# An antibody Fv against a RelE/ParE family toxin

The target was a type II toxin-antitoxin system RelE/ParE family toxin from Alphaproteobacteria. Every structure and effect on binding described here came from prediction, and none was measured.

Target sequence: MGYRFSEQALNDADALYQSSLDQFGPRAAERYFAFMLNAAQFAADHPLASPERTGSSIPLRVRYFGAHLLVYQTVEGGIVIQRIFHQNQDWFDLL

Starting Fv: VH: EVQLQQSGPELVQPGASVKISCKTSGYKYPGPFTHWVKQSHGKSLEWIGGILPLSGKPSYKQSFKDKATLTVDKSSSTAYMELNSLTSEDSAVYYCATDSLKYWGQGTLVTVSA VL: DILLTQSPAILSVSPGERVSFSCRASQSYGNQSHWFQQRINGSPRLLIEYTSTLQSGIPSRFSGSGSGTDFTLTINSVESEDIADYYCQQDASSTLTFGSGTKLEIK

Folding the sequences together gives this model.
Amino acid sequence: MGYRFSEQALNDADALYQSSLDQFGPRAAERYFAFMLNAAQFAADHPLASPERTGSSIPLRVRYFGAHLLVYQTVEGGIVIQRIFHQNQDWFDLL
Amino acid sequence: EVQLQQSGPELVQPGASVKISCKTSGYKYPGPFTHWVKQSHGKSLEWIGGILPLSGKPSYKQSFKDKATLTVDKSSSTAYMELNSLTSEDSAVYYCATDSLKYWGQGTLVTVSA
Amino acid sequence: DILLTQSPAILSVSPGERVSFSCRASQSYGNQSHWFQQRINGSPRLLIEYTSTLQSGIPSRFSGSGSGTDFTLTINSVESEDIADYYCQQDASSTLTFGSGTKLEIK
Repeated sequence: MGYRFSEQALNDADALYQSSLDQFGPRAAERYFAFMLNAAQFAADHPLASPERTGSSIPLRVRYFGAHLLVYQTVEGGIVIQRIFHQNQDWFDLL
Repeated sequence: EVQLQQSGPELVQPGASVKISCKTSGYKYPGPFTHWVKQSHGKSLEWIGGILPLSGKPSYKQSFKDKATLTVDKSSSTAYMELNSLTSEDSAVYYCATDSLKYWGQGTLVTVSA
Repeated sequence: DILLTQSPAILSVSPGERVSFSCRASQSYGNQSHWFQQRINGSPRLLIEYTSTLQSGIPSRFSGSGSGTDFTLTINSVESEDIADYYCQQDASSTLTFGSGTKLEIK
């Protein structure tokens, strides 16, 4: 039911916020960040709604939001968000 | 409905510190960036800074970085601003606001006695 | 920081009149100009964002325009409930700046 961000995911989130702030200003950055947090909560509420991705050593799931995605893992009591990537990154290679 | 509820008015002596709270309700997540704004009597609004609840990382306007300390308690959805070394120039109404200044608290009057 | 100057400090008009509030910036900042209303003893209320985007629940008599360094809030037909202070605000930099404010009075 709940979510937490890994240390790497917190760093990814801070980088996303800063990039959005620099490109689009604080209002857009705040709204996109809220959009990301809504996606995280949805994944926590419905952890199996997103398909499991194959090809990694651990079971990971992906939830898209805007031009980005959350990479997360189900755990007892919720999810752990492991990474946040832009959809155009070769993110499978960065796992 | 998003609501921000601030702590009540403060009457303090010069040199003291005060800590103002801002509790947010109506979000299904820790909340977006929380801003703090000062308004001295009869004057305009001044942005003090803000804090990102997810990471607890604050940002400050340069003129306030030695005056204000911003923190957040994610578990209670409550943001805090501490003002230190108070002088009469710190007497003002202090607002919290969120969602890019769309939602505002009711304001907290701080009066620093002469 | 970008300085925002609002003029005049006080506008006094009759009900039903068209009124415009002026905001001038010390440097150009694109379309990131926003407008707030503050009634006596009230919190600020967001009216307009991004120069011309009217917020939900704000009467259609309010509008915004401008570019470069000059931005305008307009009330097409002033009503008594519009008695308030009006502030422009910018956030094109990492800090947020508010204008000096204009008080609207109704005769």

Numbering is sequential along each chain. Antibody residues are marked heavy or light, and unmarked residues belong to the target.

The starting design sat mainly against the target's helices. Heavy Tyr29, Phe33, Leu52 and Leu54 covered a largely hydrophobic surface that included the target's Leu10, Tyr17, Phe33 and Leu37. Nearby, heavy His35 and Ser100 hydrogen-bonded to Glu30, while the light chain surrounded Arg27 and reached Arg31. This was the first lead.

## 1. Light Gln89Trp

Light Gln89, in CDR-L3, hydrogen-bonded to Arg27. Swapping it for tryptophan gave a large predicted loss. The complex could no longer be placed reliably, perhaps because the bulky ring crowded the space around the arginine.

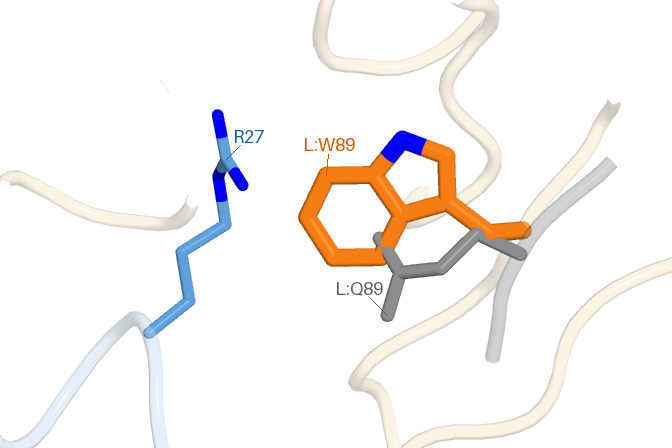
Light Gln89Trp beside Arg27, with the old side chain gray, the new one orange and target residues blue. The close-ups each come from a single predicted structure, whose polar contacts are dashed; the text counts only contacts that most of the models share.

## 2. Light Asp91Asn

Light Asp91, also in CDR-L3, lay against Pro26 and formed a salt bridge with Arg27. The neutral amide was predicted to impair binding. It kept the Pro26 contact but lost the bridge, and since the side chains are similar in shape, charge was the likely difference.

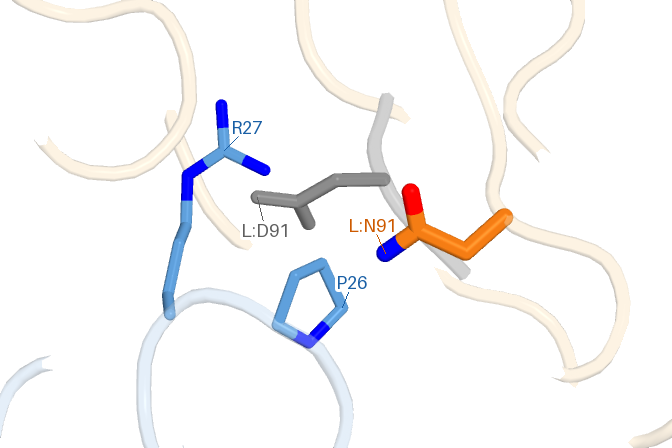
Light Asp91Asn with Pro26 and Arg27.

## 3. Heavy Leu101Ala

Heavy Leu101, in CDR-H3, only grazed Arg27. Shortening it left predicted binding about the same, and the swap was not kept. Alanine made no lasting contact, suggesting that the leucine had contributed little.

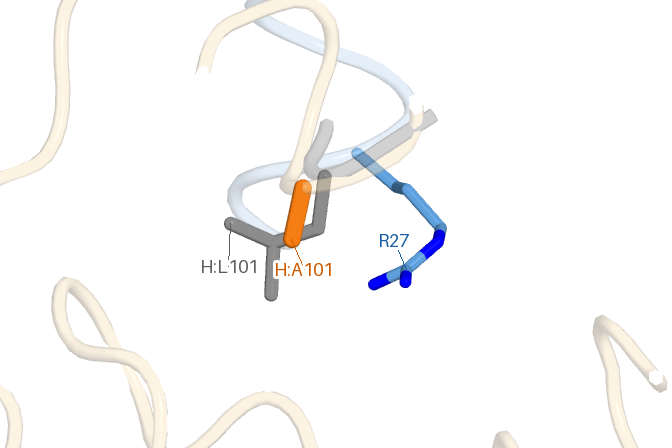
Heavy Leu101Ala near Arg27.

## 4. Heavy Leu54Glu + Ser100Tyr + Leu101Phe

Heavy Leu54, in CDR-H2, nestled among the target's Phe5, Leu10, Phe33 and Leu37. Heavy Ser100, in CDR-H3, hydrogen-bonded to Arg27 and Glu30, and heavy Leu101 brushed Arg27. Together the swaps were expected to hurt.

Heavy Glu54 lost Phe5 and Leu10, heavy Tyr100 reached Arg31 but gave up the bonds to Glu30, and heavy Phe101 stayed peripheral. Either a charge in the hydrophobic patch or the lost bonds could explain the result.

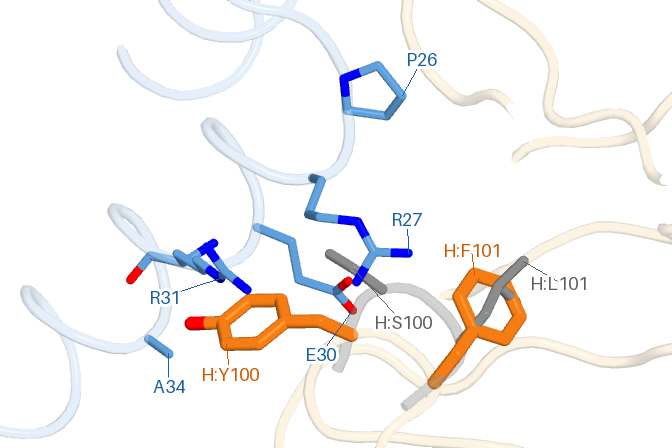
Heavy Ser100Tyr + Leu101Phe with Arg27, Glu30 and Arg31.

## 5. Heavy Leu52Ile

Heavy Leu52, in CDR-H2, touched the target's Tyr17 and Phe33. Its isomer made no appreciable predicted difference and was set aside. Isoleucine held only Tyr17, though a new contact between light Leu96 and Pro26 may have compensated.

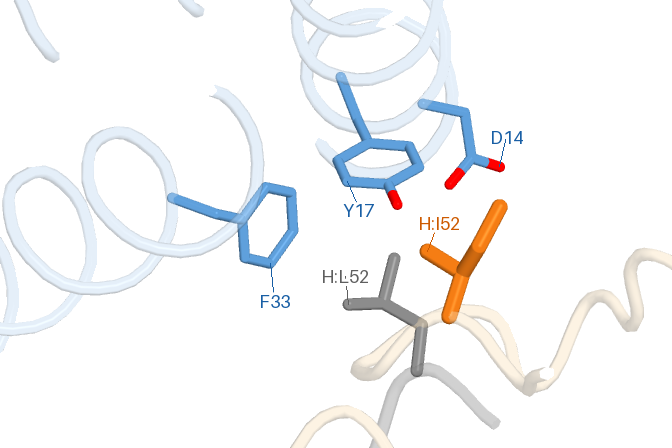
Heavy Leu52Ile with the target's Asp14, Tyr17 and Phe33.

## 6. Heavy Leu54Trp + Leu101Asn + light Glu49Ala

Heavy Leu54 occupied the hydrophobic patch, heavy Leu101 skimmed Arg27, and light Glu49, a framework residue, formed salt bridges with Arg27 and Arg31. The combination brought a predicted loss.

The pose shifted. Tryptophan reached Ala13 but left Phe5 and Leu37, the other two new residues made no stable contact, and heavy Tyr29 slipped off Ala34 and Leu37. The large ring may have displaced the heavy chain, but its effect was not isolated.

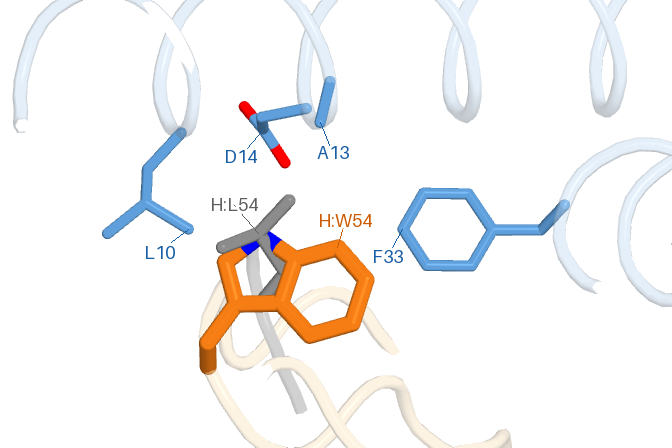
Heavy Leu54Trp with the target's Leu10, Ala13 and Phe33, the old binder overlaid on the new pose.

## 7. Light Glu49Phe

Here light Glu49, partner to both arginines, was replaced alone. Predicted binding was essentially unchanged, and the lead stayed as it was. The salt bridges vanished, as did light Gln89's hydrogen bond, but the ring lay against Arg27. Aromatic faces pair well with arginine, which may have offset the losses.

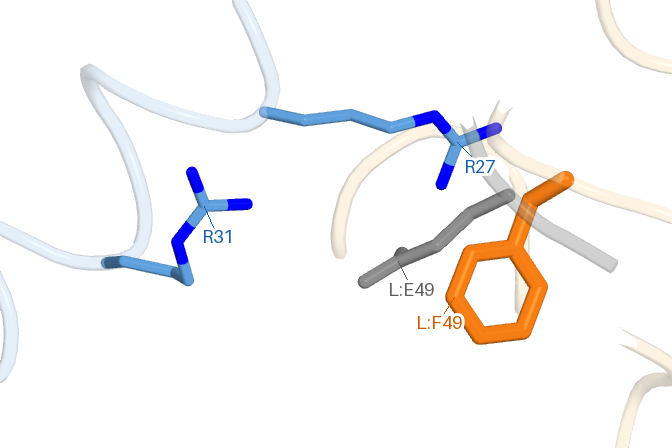
Light Glu49Phe with Arg27 and Arg31.

## 8. Light Glu49Lys

This swap reversed the charge that light Glu49 presented to Arg27 and Arg31. It was expected to hurt binding. Lysine sat close to Arg31, and heavy Ser100 lost a hydrogen bond to Glu30. Given the phenylalanine result, repulsion was a likelier cause than the missing bridges alone.

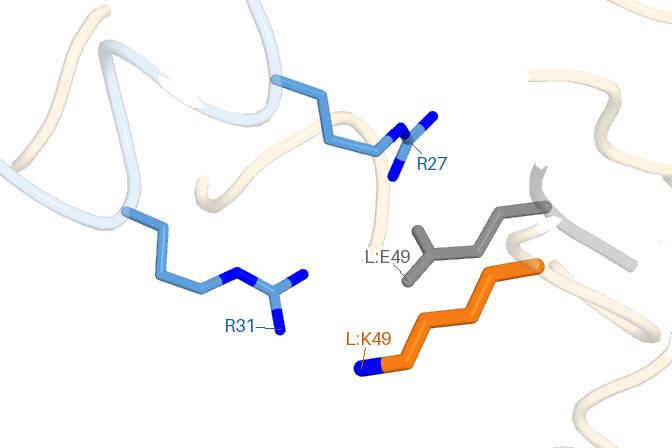
Light Glu49Lys with Arg27 and Arg31.

## 9. Heavy Pro30Asn + Ser100Thr + light Ser94Thr

Heavy Pro30, in CDR-H1, brushed Tyr3, heavy Ser100 bonded to Arg27 and Glu30, and light Ser94, in CDR-L3, had no regular partner. The result was a predicted gain, and all three swaps entered the current lead.

Heavy Thr100 kept the backbone bonds and hydrogen-bonded to both arginines, while its methyl group offered extra packing surface. Light Thr94 just reached Leu21. Heavy Asn30 made no lasting contact, but heavy Pro53 settled against the target's Phe33 and Leu37. Better packing at both patches plausibly helped, though no single swap could be credited.

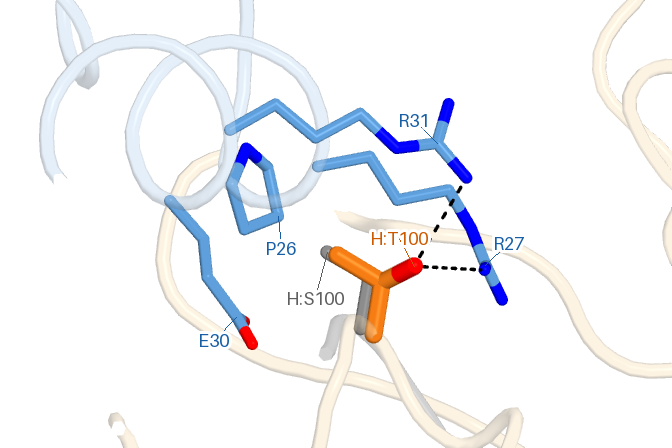
Heavy Ser100Thr with Pro26, Arg27, Glu30 and Arg31.

## 10. Light Tyr50Ile

In the current lead, light Tyr50 of CDR-L2 rested on Arg27 and hydrogen-bonded to Arg31. Isoleucine was predicted to improve binding, and this design became the current lead.

The new side chain hardly met either arginine, and Arg27 lost bonds to light Gln89 and the heavy Thr100 backbone. However, heavy Thr100 now leaned on Arg31 and heavy Tyr29 reached Tyr3. Removing the ring may have let the heavy chain seat better, since local contacts did not explain the gain.

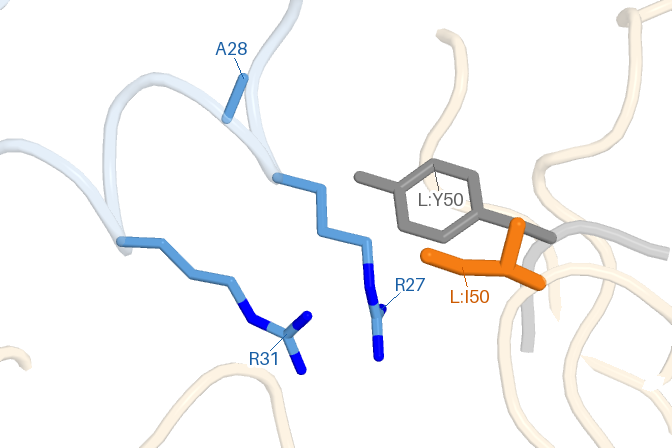
Light Tyr50Ile with Arg27, Ala28 and Arg31.

## 11. Light Gln32Asp

Light Gln32, in CDR-L1, sat at the fringe of Arg27. An acid here produced a predicted loss. Aspartate never engaged the arginine, while heavy Tyr29 lost Tyr3 and heavy Leu54 lost Leu37. The shorter side chain was probably poorly placed to use its charge.

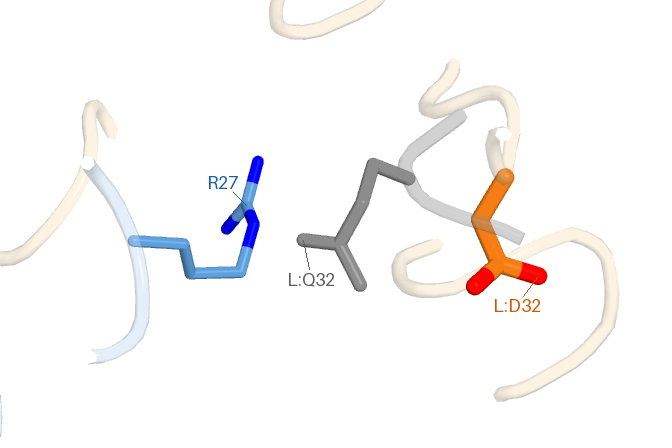
Light Gln32Asp near Arg27.

## 12. Heavy Tyr29Ala

Heavy Tyr29, in CDR-H1, spanned Tyr3, Ala34, Leu37 and Asn38. Truncating it was predicted to impair binding. Alanine held none of these contacts, so the ring's broad surface had probably been anchoring this edge of the interface.

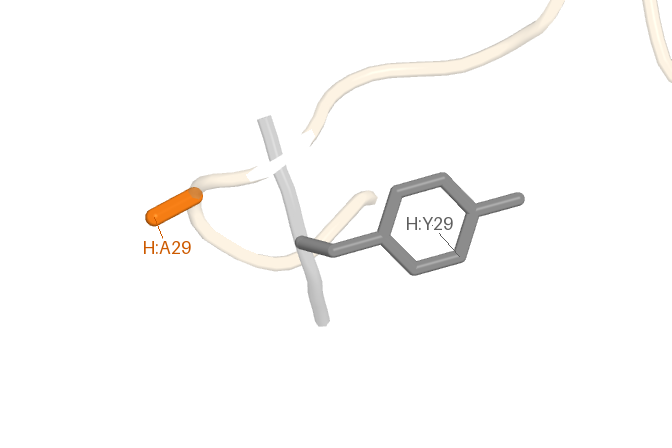
Heavy Tyr29Ala, the old binder overlaid on the new pose, with no target residue near enough to draw.

## 13. Heavy Leu54Phe + Ser55Thr + Thr100Leu

Heavy Leu54 filled the hydrophobic patch, neighbouring heavy Ser55 hydrogen-bonded to Asp14, and heavy Thr100 bonded to Glu30 and Arg31. This design suffered a large predicted loss.

Phenylalanine kept leucine's partners and added Tyr3, but heavy Tyr29 and Pro53 each lost contact with part of that surface. Heavy Thr55 touched Asp14 without bonding, and heavy Leu100 lacked a hydroxyl for Arg31. Crowding and lost polar contacts could both have contributed.

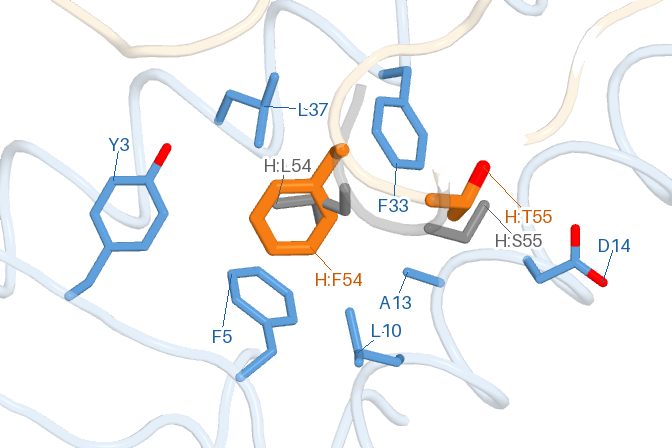
Heavy Leu54Phe + Ser55Thr with the target's Tyr3, Phe5, Leu10, Asp14, Phe33 and Leu37.

## 14. Heavy Ser55Thr

Heavy Ser55, bonded to Asp14, was now swapped alone. The predicted effect was neutral, and the swap was not retained. The hydrogen bond went, but heavy Lys57 formed a salt bridge with Asp14, perhaps compensating. The previous design's loss therefore probably involved heavy position 54, 100 or both.

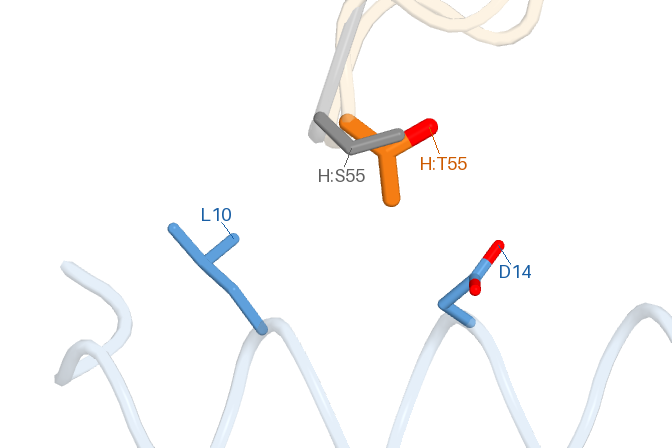
Heavy Ser55Thr with Leu10 and Asp14.

## 15. Heavy Asp99Ser

Heavy Asp99, in CDR-H3, made only glancing contact with Glu30. Serine was expected to hurt binding severely. It gained a backbone hydrogen bond to Glu30, but heavy Tyr29, His35 and Pro53 all lost packing. Direct contacts explained little, and the aspartate may have been holding the loop in shape.

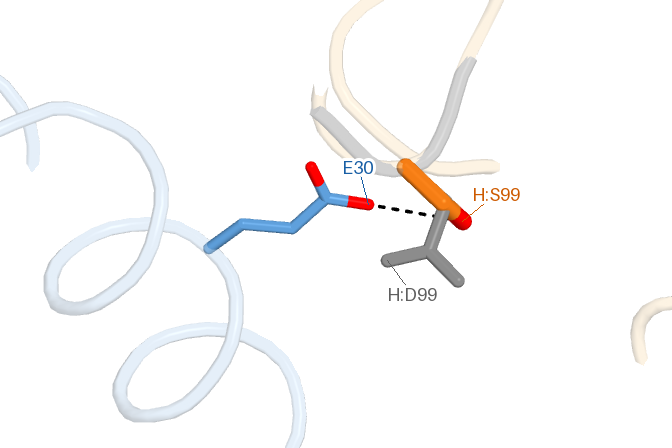
Heavy Asp99Ser near Glu30, the old binder overlaid on the new pose.

## 16. Heavy His35Tyr + light Glu49Asp + Ser93Asp

Heavy His35, in CDR-H1, hydrogen-bonded to Glu30, light Glu49 bridged both arginines, and light Ser93, in CDR-L3, grazed Pro26. A large predicted loss followed.

Heavy Tyr35 left Glu30 for Pro26, the shorter light Asp49 bridged only Arg27, and light Asp93 remained marginal. Glu30 also ended up near the like charge of heavy Asp99. Disruption around Glu30 was a plausible cause, although the swaps were not separated.

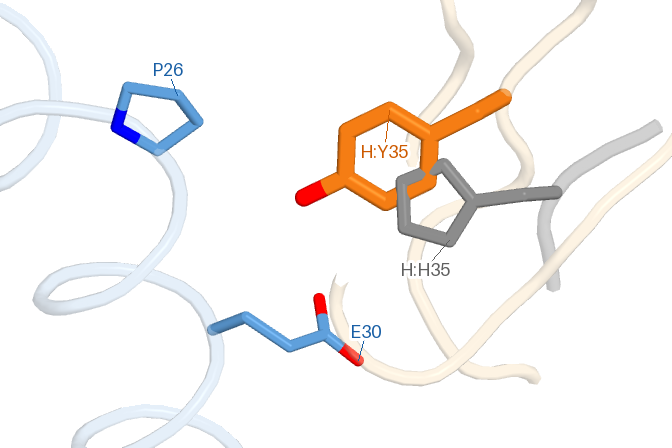
Heavy His35Tyr with Pro26 and Glu30.

## What the target wants

Design 10 was the best overall, combining heavy Pro30Asn + Ser100Thr with light Tyr50Ile + Ser94Thr. It gave a large predicted gain over the start and a confidently modelled interface.

Final Fv: VH: EVQLQQSGPELVQPGASVKISCKTSGYKYNGPFTHWVKQSHGKSLEWIGGILPLSGKPSYKQSFKDKATLTVDKSSSTAYMELNSLTSEDSAVYYCATDTLKYWGQGTLVTVSA VL: DILLTQSPAILSVSPGERVSFSCRASQSYGNQSHWFQQRINGSPRLLIEITSTLQSGIPSRFSGSGSGTDFTLTINSVESEDIADYYCQQDASTTLTFGSGTKLEIK

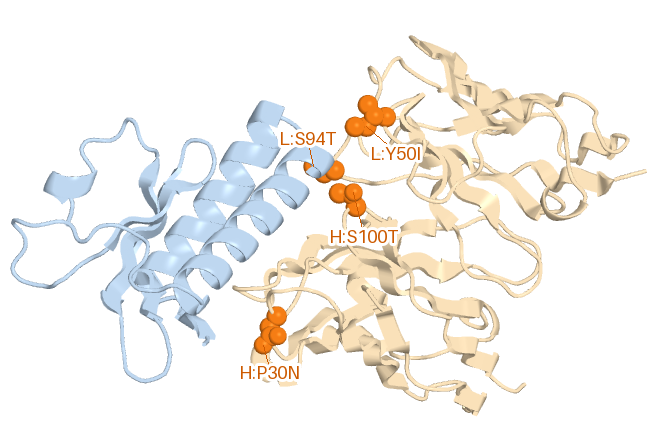
The final complex, with the target pale blue, the binder pale orange and side chains changed from the start as orange spheres.

On the hydrophobic surface, the predictions favored a broad ring at heavy 29, supported by heavy Phe33, Pro53, and leucine or isoleucine at heavy 52. Leucine looked the safest choice at heavy 54, although glutamate and larger rings were tried only in combinations.

Around Glu30, Arg27 and Arg31, they favored hydrogen bonding from heavy His35 and a small hydroxyl side chain at heavy 100, again judged from combinations. They also favored keeping heavy Asp99, an acid at light 91, glutamate or phenylalanine at light 49, and isoleucine over tyrosine at light 50. Heavy 55 and 101 tolerated the single swaps tried.

The predictions argued against positive charge at light 49, a bulky ring at light 89 and aspartate at light 32, where merely being near an arginine was not enough to make an acid useful.